# Nanobody mutations against a DUF3850 domain-containing protein

The target, a DUF3850 domain-containing protein from Eubacteriales: MKLHELKILPKFYEKVTSGEKRFEIRKDDRHFKVGDLIRLSEFDNDYTGRDCLFEIIYKLDGGNYGLEKGYCILSIKPYRTDTYLGLTR

The starting nanobody, numbered sequentially rather than by an antibody scheme: QVQLQESGGGLVQAGGSLRLSCAASGYTVSNLPNGWYRQAPGKEREFVAAIRKGGRTYYADSVKGRFTISRDNAKNTVYLQMNSLKPEDTAVYYCAALELTKIIRGYWGQGTQVTVSS

Predicted structure:
């Protein structure tokens, strides 16, 4: 299980934390895998001091369905664990 | 709105001690898990210590026995007592609070520099 740290615009931060947006479209430069975690850190010219954690539950690779090769769509769900330790795991 | 402000960083000799403070607003420190993280130049941010709502504490192996996280509910402040400091402890230290609802949301301060000279 790997933790990926990604920036997210404030408007999308609001959508993922509300549950309205449950996916991320990203260039696959991090080798995202199902079961990995992503930390989406709100960024607007600088980090705002807010972030949130999600687990990758599905990955659609690009090169089909109009998605450019080298990109992927990540299906994500909120990350929850009783062993979490307030941290990043 | 949750806000966190760290203070207490500085330059200290190896073997010395520092106490970091994290003044919190927008929530009560006993109602959320709070933690300390650090980031050295060129490295990823790493976990240091956490305190849960019920007061149970957790530490990274590298600081266990040397660092103590605590809180003062009357001052709405979280502390990190750092003893027996080593040059490897040199980093920017961040206070964090976590909202544990449907989504784990992190709130972070701007950080305070700790430099441990050998």
């Amino acid at each position: 299980m790997k933790l990926h740290e990604l920036k997210i615009l404030p408007k999308f931060y609001e959508k993922v934390t509300s549950g309205e947006k449950r996916f991320e479209i990203r260039k696959d430069d991090r080798h995202f895998k199902v079961g990995d975690l992503i930390r989406l850190s709100e960024f607007d010219n600088d980090y705002t001091g807010r972030d949130c954690l999600f687990e990758i539950i599905y990955k659609l690779d690009g090169g089909n369905y109009g998605l450019e090769k080298g990109y992927c769509i990540l299906s994500i769900k909120p990350y929850r664990t009783d062993t979490y330790l307030g941290l990043t795991r | 709105q949750v806000q966190l402000q760290e203070s207490g960083g500085g330059l200290v000799q190896a073997g010395g001690s520092l106490r970091l403070s994290c003044a919190a607003s927008g929530y009560t420190v006993s109602n959320l898990p709070n933690g300390w993280y650090r980031q050295a130049p060129g490295k990823e941010r790493e976990f240091v210590a956490a305190i849960r709502k019920g007061g149970r504490t957790y530490y990274a192996d590298s600081v266990k026995g040397r660092f103590t996280i605590s809180r003062d509910n009357a001052k709405n402040t979280v502390y990190l007592q750092m003893n027996s400091l080593k040059p490897e402890d040199t980093a920017v230290y961040y206070c964090a609070a976590l909202e544990l609802t449907k989504i784990i949301r992190g709130y972070w301060g701007q950080g305070t520099q700790v430099t441990v000279s050998s």

All structures and binding effects described here were computed, not measured.

Mutant 1. L100->Y + I103->H replaced two aliphatic residues in the binder's CDR3. They had no reliable contacts, since the starting baseline could not be placed confidently on the target. The predicted effect was negative. The ring-bearing side chains gave no dependable pose either and were dropped.

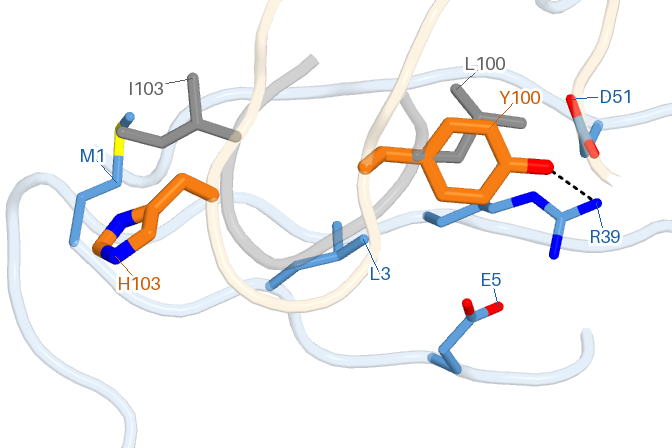
L100->Y + I103->H near target E5, R39 and D51, with the old binder overlaid on the new pose, old side chains gray, new ones orange and target residues blue. The close-ups each come from a single predicted structure, whose polar contacts are dashed; only those that persist from model to model count as bonds in the text.

Mutant 2. P33->S + K102->L removed a proline from CDR1 and a positive charge from CDR3, neither with a known partner. The modelled interface deteriorated. The pose remained uncertain, so contacts offered no explanation.

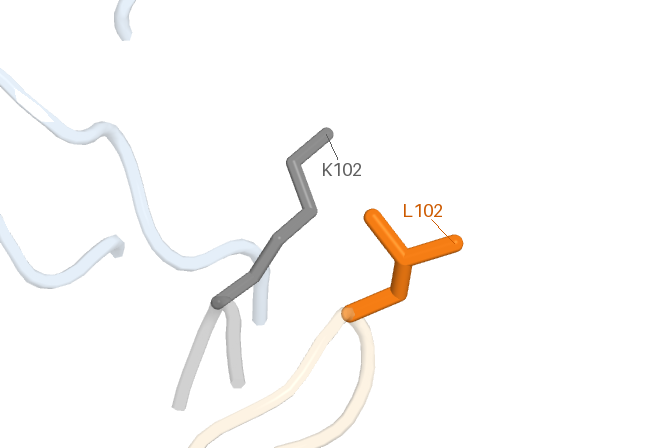
K102->L, with the old binder overlaid on the new pose and no target residue near enough to draw.

Mutant 3. L98->A + K102->E + G106->S shortened a side chain, reversed a charge and replaced a glycine in the still unplaced CDR3. Together they had a negative predicted effect. No trustworthy pose emerged to show which mutation was responsible.

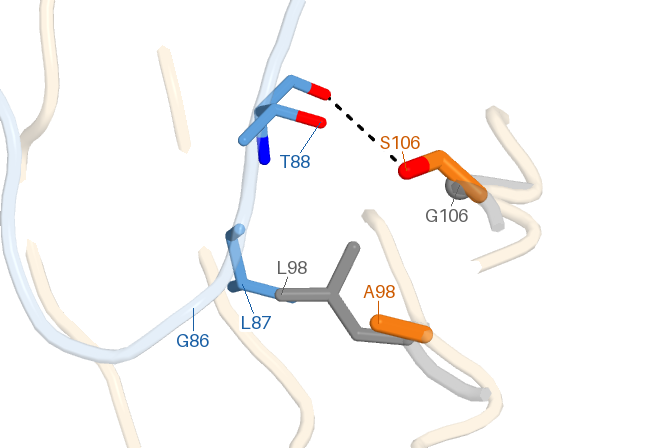
G106->S + L98->A near target G86, L87 and T88, with the old binder overlaid on the new pose.

Mutant 4. L98->D + G106->P put an acid and a proline at two CDR3 positions without established contacts. Again the modelled interface deteriorated. Proline restricts the backbone and cannot donate a hydrogen bond, but without a settled pose any role for it was conjecture.

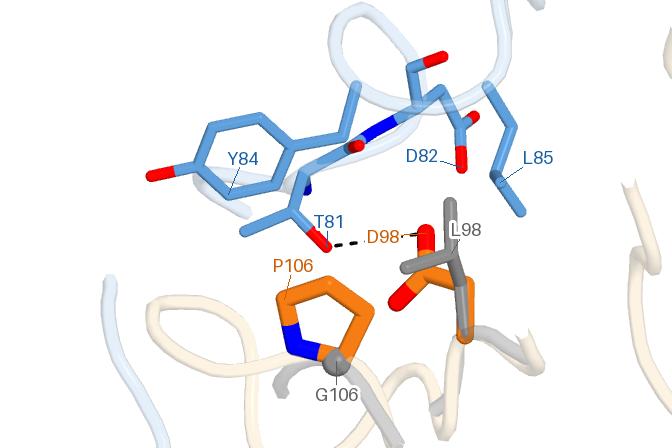
L98->D + G106->P near target D82, Y84 and L85, with the old binder overlaid on the new pose.

Mutant 5. L98->Q + K102->Y brought an amide and an aromatic ring into CDR3, where the old residues had no defined partners. The effect was predicted to be negative, and the binder's placement stayed unresolved.

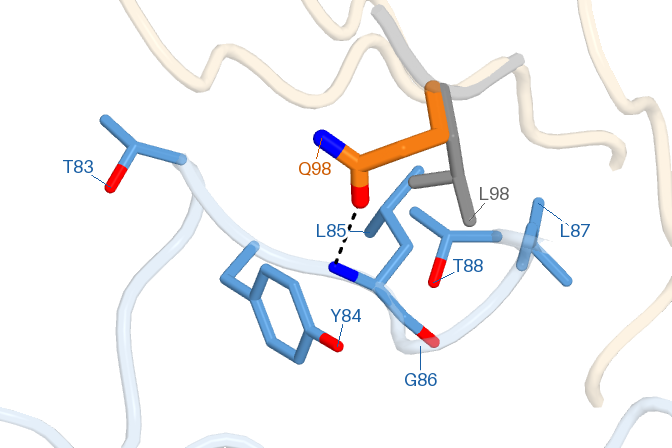
L98->Q near target Y84, L85 and L87, with the old binder overlaid on the new pose.

Mutant 6. L98->R + Y107->R exchanged two CDR3 residues, also without known contacts, for long, positive side chains. The modelled interface deteriorated. No credible pose appeared, and the starting sequence remained the baseline.

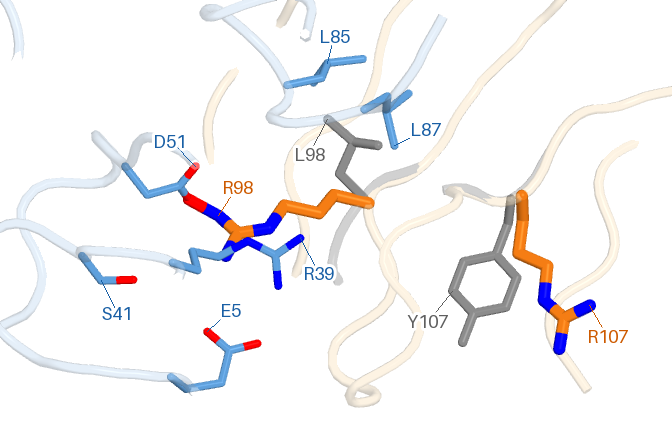
L98->R + Y107->R near target R39, D51 and L85, with the old binder overlaid on the new pose.

Mutant 7. L98->N + I104->V placed a compact amide and a smaller branched residue in CDR3, at positions with no assigned contacts. The predicted effect was positive, and a defined pose appeared. Binder N98 lay against target Y84 and L85 and hydrogen-bonded to the L85 backbone. Binder V104 paired backbone to backbone with target strand residue L53 and packed against L53, R80 and Y84. The pair probably let CDR3 settle between that strand and the target's C-terminal loop, though their separate shares were unknown. Both entered the baseline.

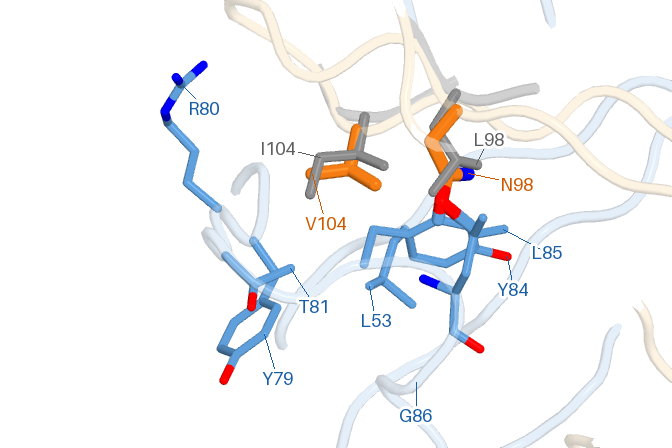
I104->V + L98->N with target L53, R80, Y84 and L85.

Mutant 8. P33->W + G35->I in CDR1 + A96->L in CDR3 enlarged three small binder residues that each grazed target L85. The modelled interface deteriorated sharply, and the pose became unreliable. The added bulk may have filled space that the target's loop needed, or disturbed the nanobody's own packing.

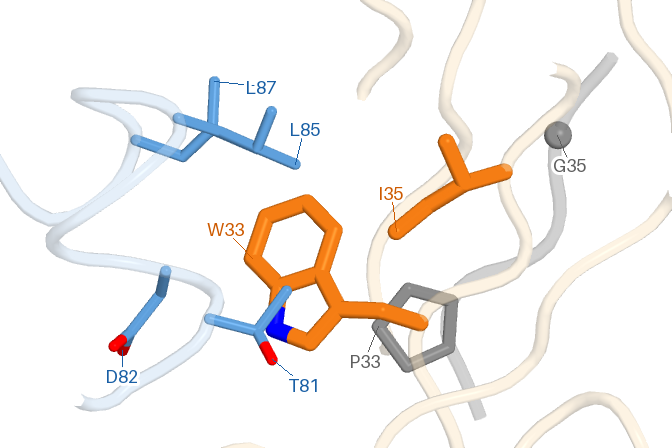
P33->W + G35->I with target D82, L85 and L87.

Mutant 9. N98->A + Y107->M altered two CDR3 contacts. N98 had packed against target Y84 and L85 and bonded to the L85 backbone, while Y107 had rested on target R50. The predicted effect was strongly negative, leaving no dependable pose. An aromatic ring offers arginine a flat face that methionine lacks, so losing it was one plausible cause, but the two mutations were not separated.

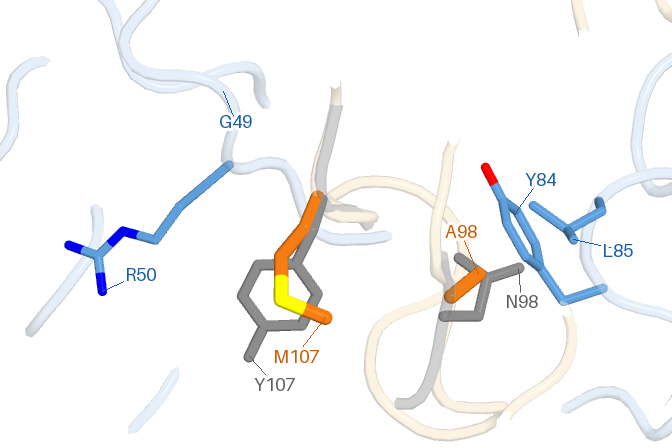
N98->A + Y107->M overlaid on the baseline pose, with target R50, Y84 and L85.

Mutant 10. R56->N + T101->K + K102->E rearranged the binder's charges. R56 in CDR2 had no persistent contact. In CDR3, the T101 backbone had hydrogen-bonded to target R80, and K102 had brushed target P78 and R80. The modelled interface improved, and all three were kept. N56 still had no steady partner, K101 only skimmed R80 without the hydrogen bond, and E102 touched P78 and R80 lightly. These contacts did not explain the gain, although an acid beside R80 was probably a better electrostatic match than lysine.

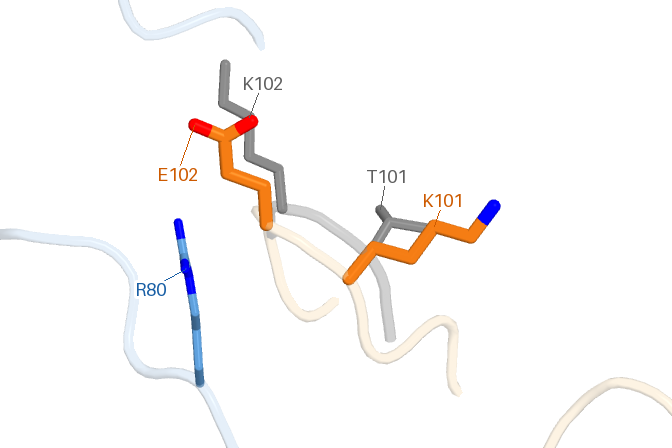
K102->E + T101->K with target R80.

Mutant 11. R52->Y + N98->I changed a CDR2 residue in faint contact with target D82 and T83, and the CDR3 amide bonded to the target's L85 backbone. A large negative effect was predicted. Y52 made only glancing contacts, now including L85, while I98 still packed against Y84 and L85 but formed no hydrogen bond. A bulky, branched residue may have fitted poorly against this loop, or the loss of arginine near the acidic D82 may have mattered.

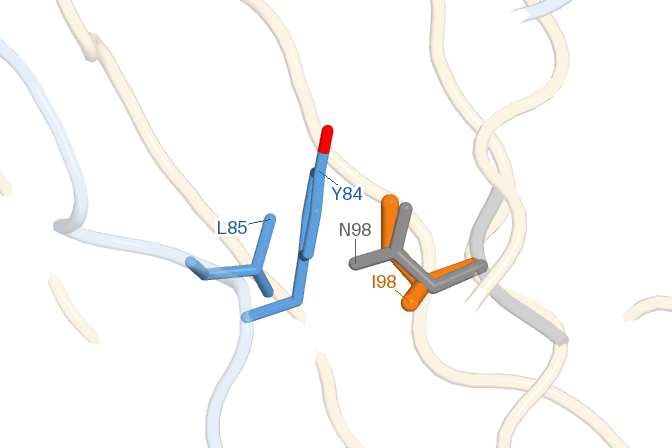
N98->I with target Y84 and L85.

Mutant 12. N98->P + Y107->F replaced the binder's amide beside target Y84 and L85 and removed the hydroxyl from the ring resting on target R50. The modelled interface deteriorated severely, and the binder could no longer be placed. Because phenylalanine preserved the ring, distortion of CDR3 by proline seemed the likelier cause, though the hydroxyl could also have counted.

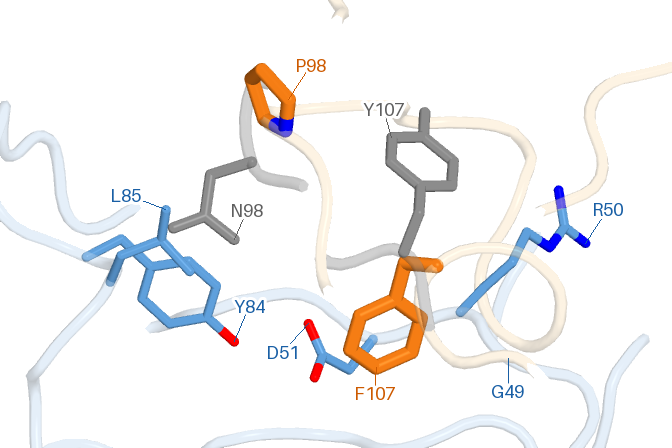
N98->P + Y107->F overlaid on the baseline pose, with target R50, Y84 and L85.

Mutant 13. Y58->N + N98->A changed a CDR2 residue with no lasting contact and the CDR3 residue that packed against target Y84 and L85 and bonded to the L85 backbone. The predicted effect was strongly positive, and this became the baseline. N58 had no steady contact either. A98 gave up the hydrogen bond and packed against Y84 and L87. Binder P33 gained packing with target L87 and T88, and binder R52 with T88. Meanwhile binder F47, A50 and I103 lost their packing with target G86, L85 and F54, respectively.

The small alanine may have let the target's loop reseat toward CDR1, although a contribution from Y58->N could not be excluded. N98->A had also been part of mutant 9, which cast suspicion on Y107->M there, with the caveat that the backgrounds differed.

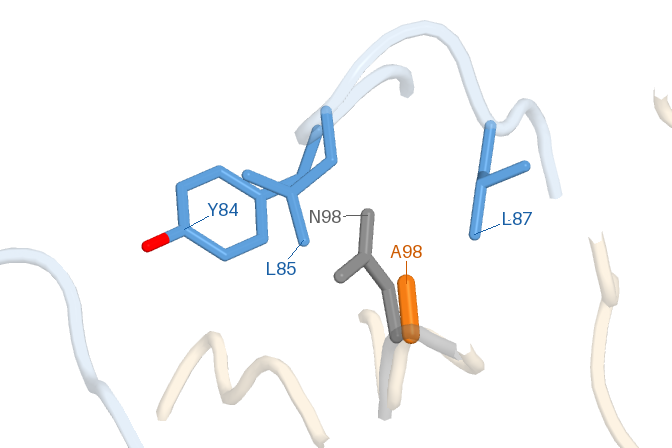
N98->A with target Y84, L85 and L87.

Mutant 14. N34->Y + G35->V + I103->Y enlarged two CDR1 residues that lightly touched target L87, and a CDR3 residue packed against target T17, in a helix, and P78. The modelled interface deteriorated greatly, with no reliable pose. Crowding was a reasonable guess, as in mutant 8, which had also enlarged G35.

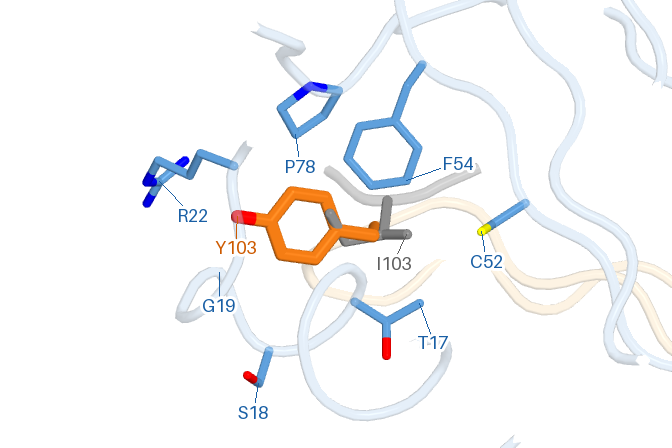
I103->Y overlaid on the baseline pose, with target T17, F54 and P78.

Mutant 15. L100->V + I103->L made two conservative swaps in CDR3. L100 had packed against target D82, Y84, T88 and R89, with its backbone hydrogen-bonded to R89, and I103 had lain against T17 and P78. The predicted effect was markedly negative. V100 retained only packing with R89, whereas L103 kept its partners and added C52 and F54. Binder V104 lost its packing with target L53, and binder R105 no longer sat near the like-charged target R50. Valine was probably too short to span the target's loop, and the extra contacts at 103 evidently did not compensate.

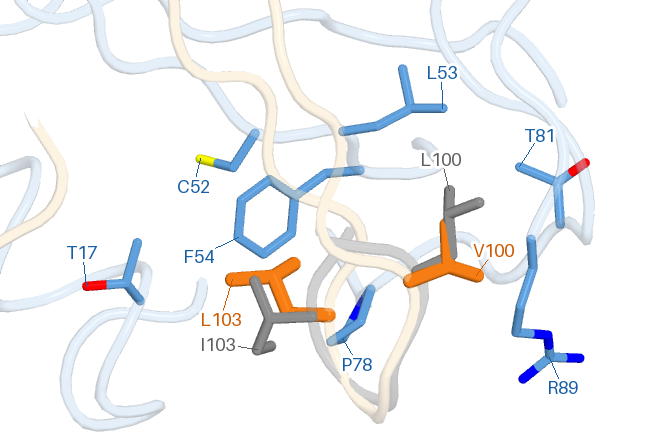
L100->V + I103->L with target T17, C52, F54, P78 and R89.

Mutant 16. L100->Q + G106->R replaced the leucine that spanned the target's loop and the CDR3 glycine whose backbone hydrogen-bonded to target D51. The modelled interface deteriorated substantially, and the pose shifted. Q100 packed against target D82 and bonded to the T81 backbone. R106 kept the backbone pairing with D51 and added a salt bridge to it, but also pressed against the positive target R39. Binder E44 gained a salt bridge with target R89, the K101 backbone bonded to target R80, and I103 packed against target F54. However, binder P33 and R52 lost their hold on the L87–T88 stretch. The new polar links apparently could not replace the lost packing, and repulsion from R39 may have added to the cost.

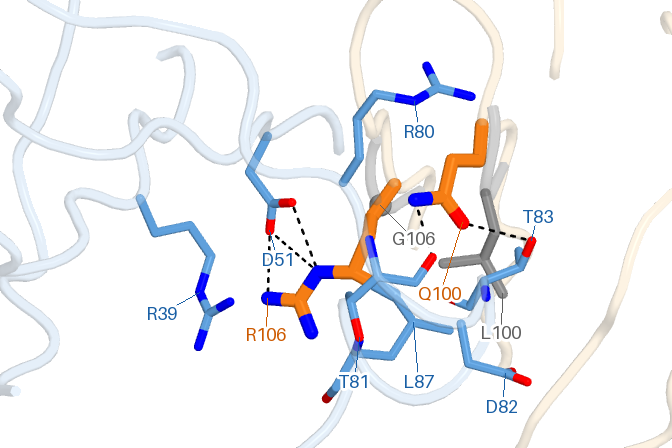
G106->R + L100->Q with target R39, D51, T81 and D82.

Mutant 17. A50->W + L100->R + I103->A altered a CDR2 residue grazing target G86 and L87, the leucine against D82, Y84, T88 and R89, and the isoleucine against T17 and P78. The predicted effect was heavily negative, and no credible pose remained. Tryptophan could have crowded the target's loop, arginine could have repelled R89, and alanine could have left a gap.

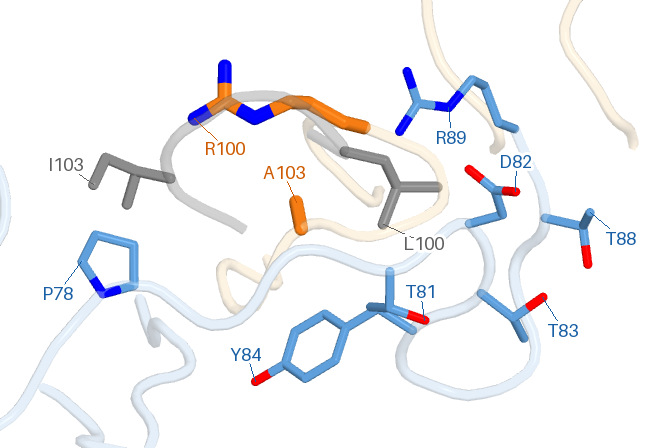
L100->R + I103->A overlaid on the baseline pose, with target P78, D82, Y84 and R89.

Mutant 18. I103->N + G106->N put amides in place of the CDR3 isoleucine on target T17 and P78 and the glycine bonded to target D51. The modelled interface deteriorated steeply, and the pose became uncertain. Asparagine probably replaced the hydrophobic packing poorly at 103, and a side chain at 106 may have hindered the backbone pairing.

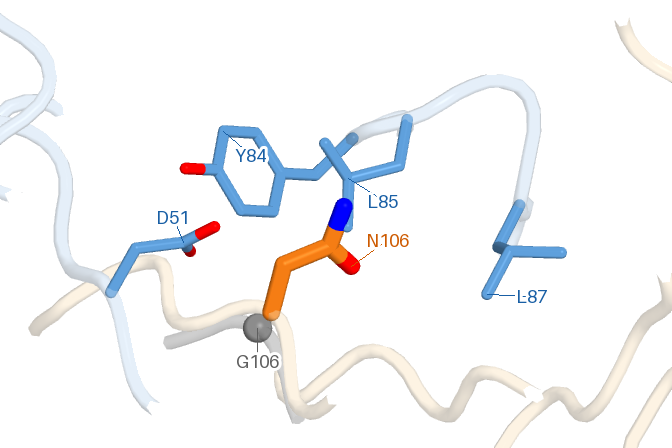
G106->N overlaid on the baseline pose, with target D51, Y84 and L85.

The best design was mutant 13, which carried R56->N + Y58->N + L98->A + T101->K + K102->E + I104->V. Its predicted interface was confident and greatly improved over the start.

Its sequence: QVQLQESGGGLVQAGGSLRLSCAASGYTVSNLPNGWYRQAPGKEREFVAAIRKGGNTNYADSVKGRFTISRDNAKNTVYLQMNSLKPEDTAVYYCAAAELKEIVRGYWGQGTQVTVSS

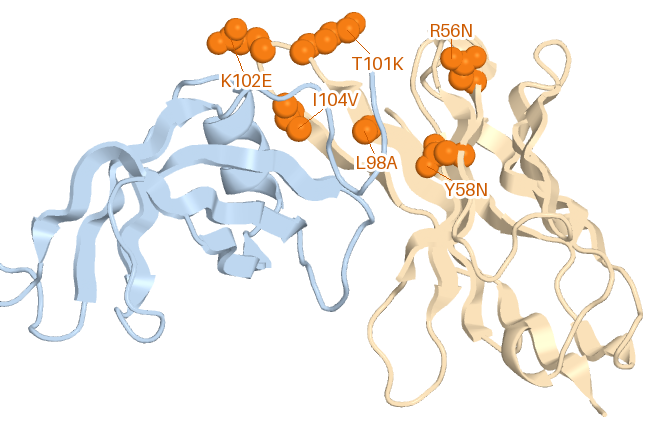
The final complex, with the target pale blue, the binder pale orange and side chains that differ from the start as orange spheres.

The predictions favored a binder that paired its backbone with the target's strand and the residue leading into it. Binder V104 bonded to target L53, G106 to D51, and framework W108 to G49. Around this pairing, V104 packed against target L53, T81 and Y84, I103 against T17 and P78, and Y107 against R50. Binder E102 formed a salt bridge with target R80, while R105 packed against T17 despite lying near the like-charged R50.

The predictions also favored close, mostly nonpolar packing around the target's C-terminal loop. That meant a small A98 against target Y84 and L87, and a leucine at 100 reaching D82, Y84, T88 and R89. Binder P33 lay against L87 and T88, R52 against T88, and framework Y37 and W108 against L85.

Changes to avoid, on these predictions, were added bulk at binder positions 33–35, 50 and 96, isoleucine or proline at 98, shorter or polar residues at 100, and replacement of I103, G106 or Y107. Since every mutant combined mutations, these preferences were inferences rather than isolated effects.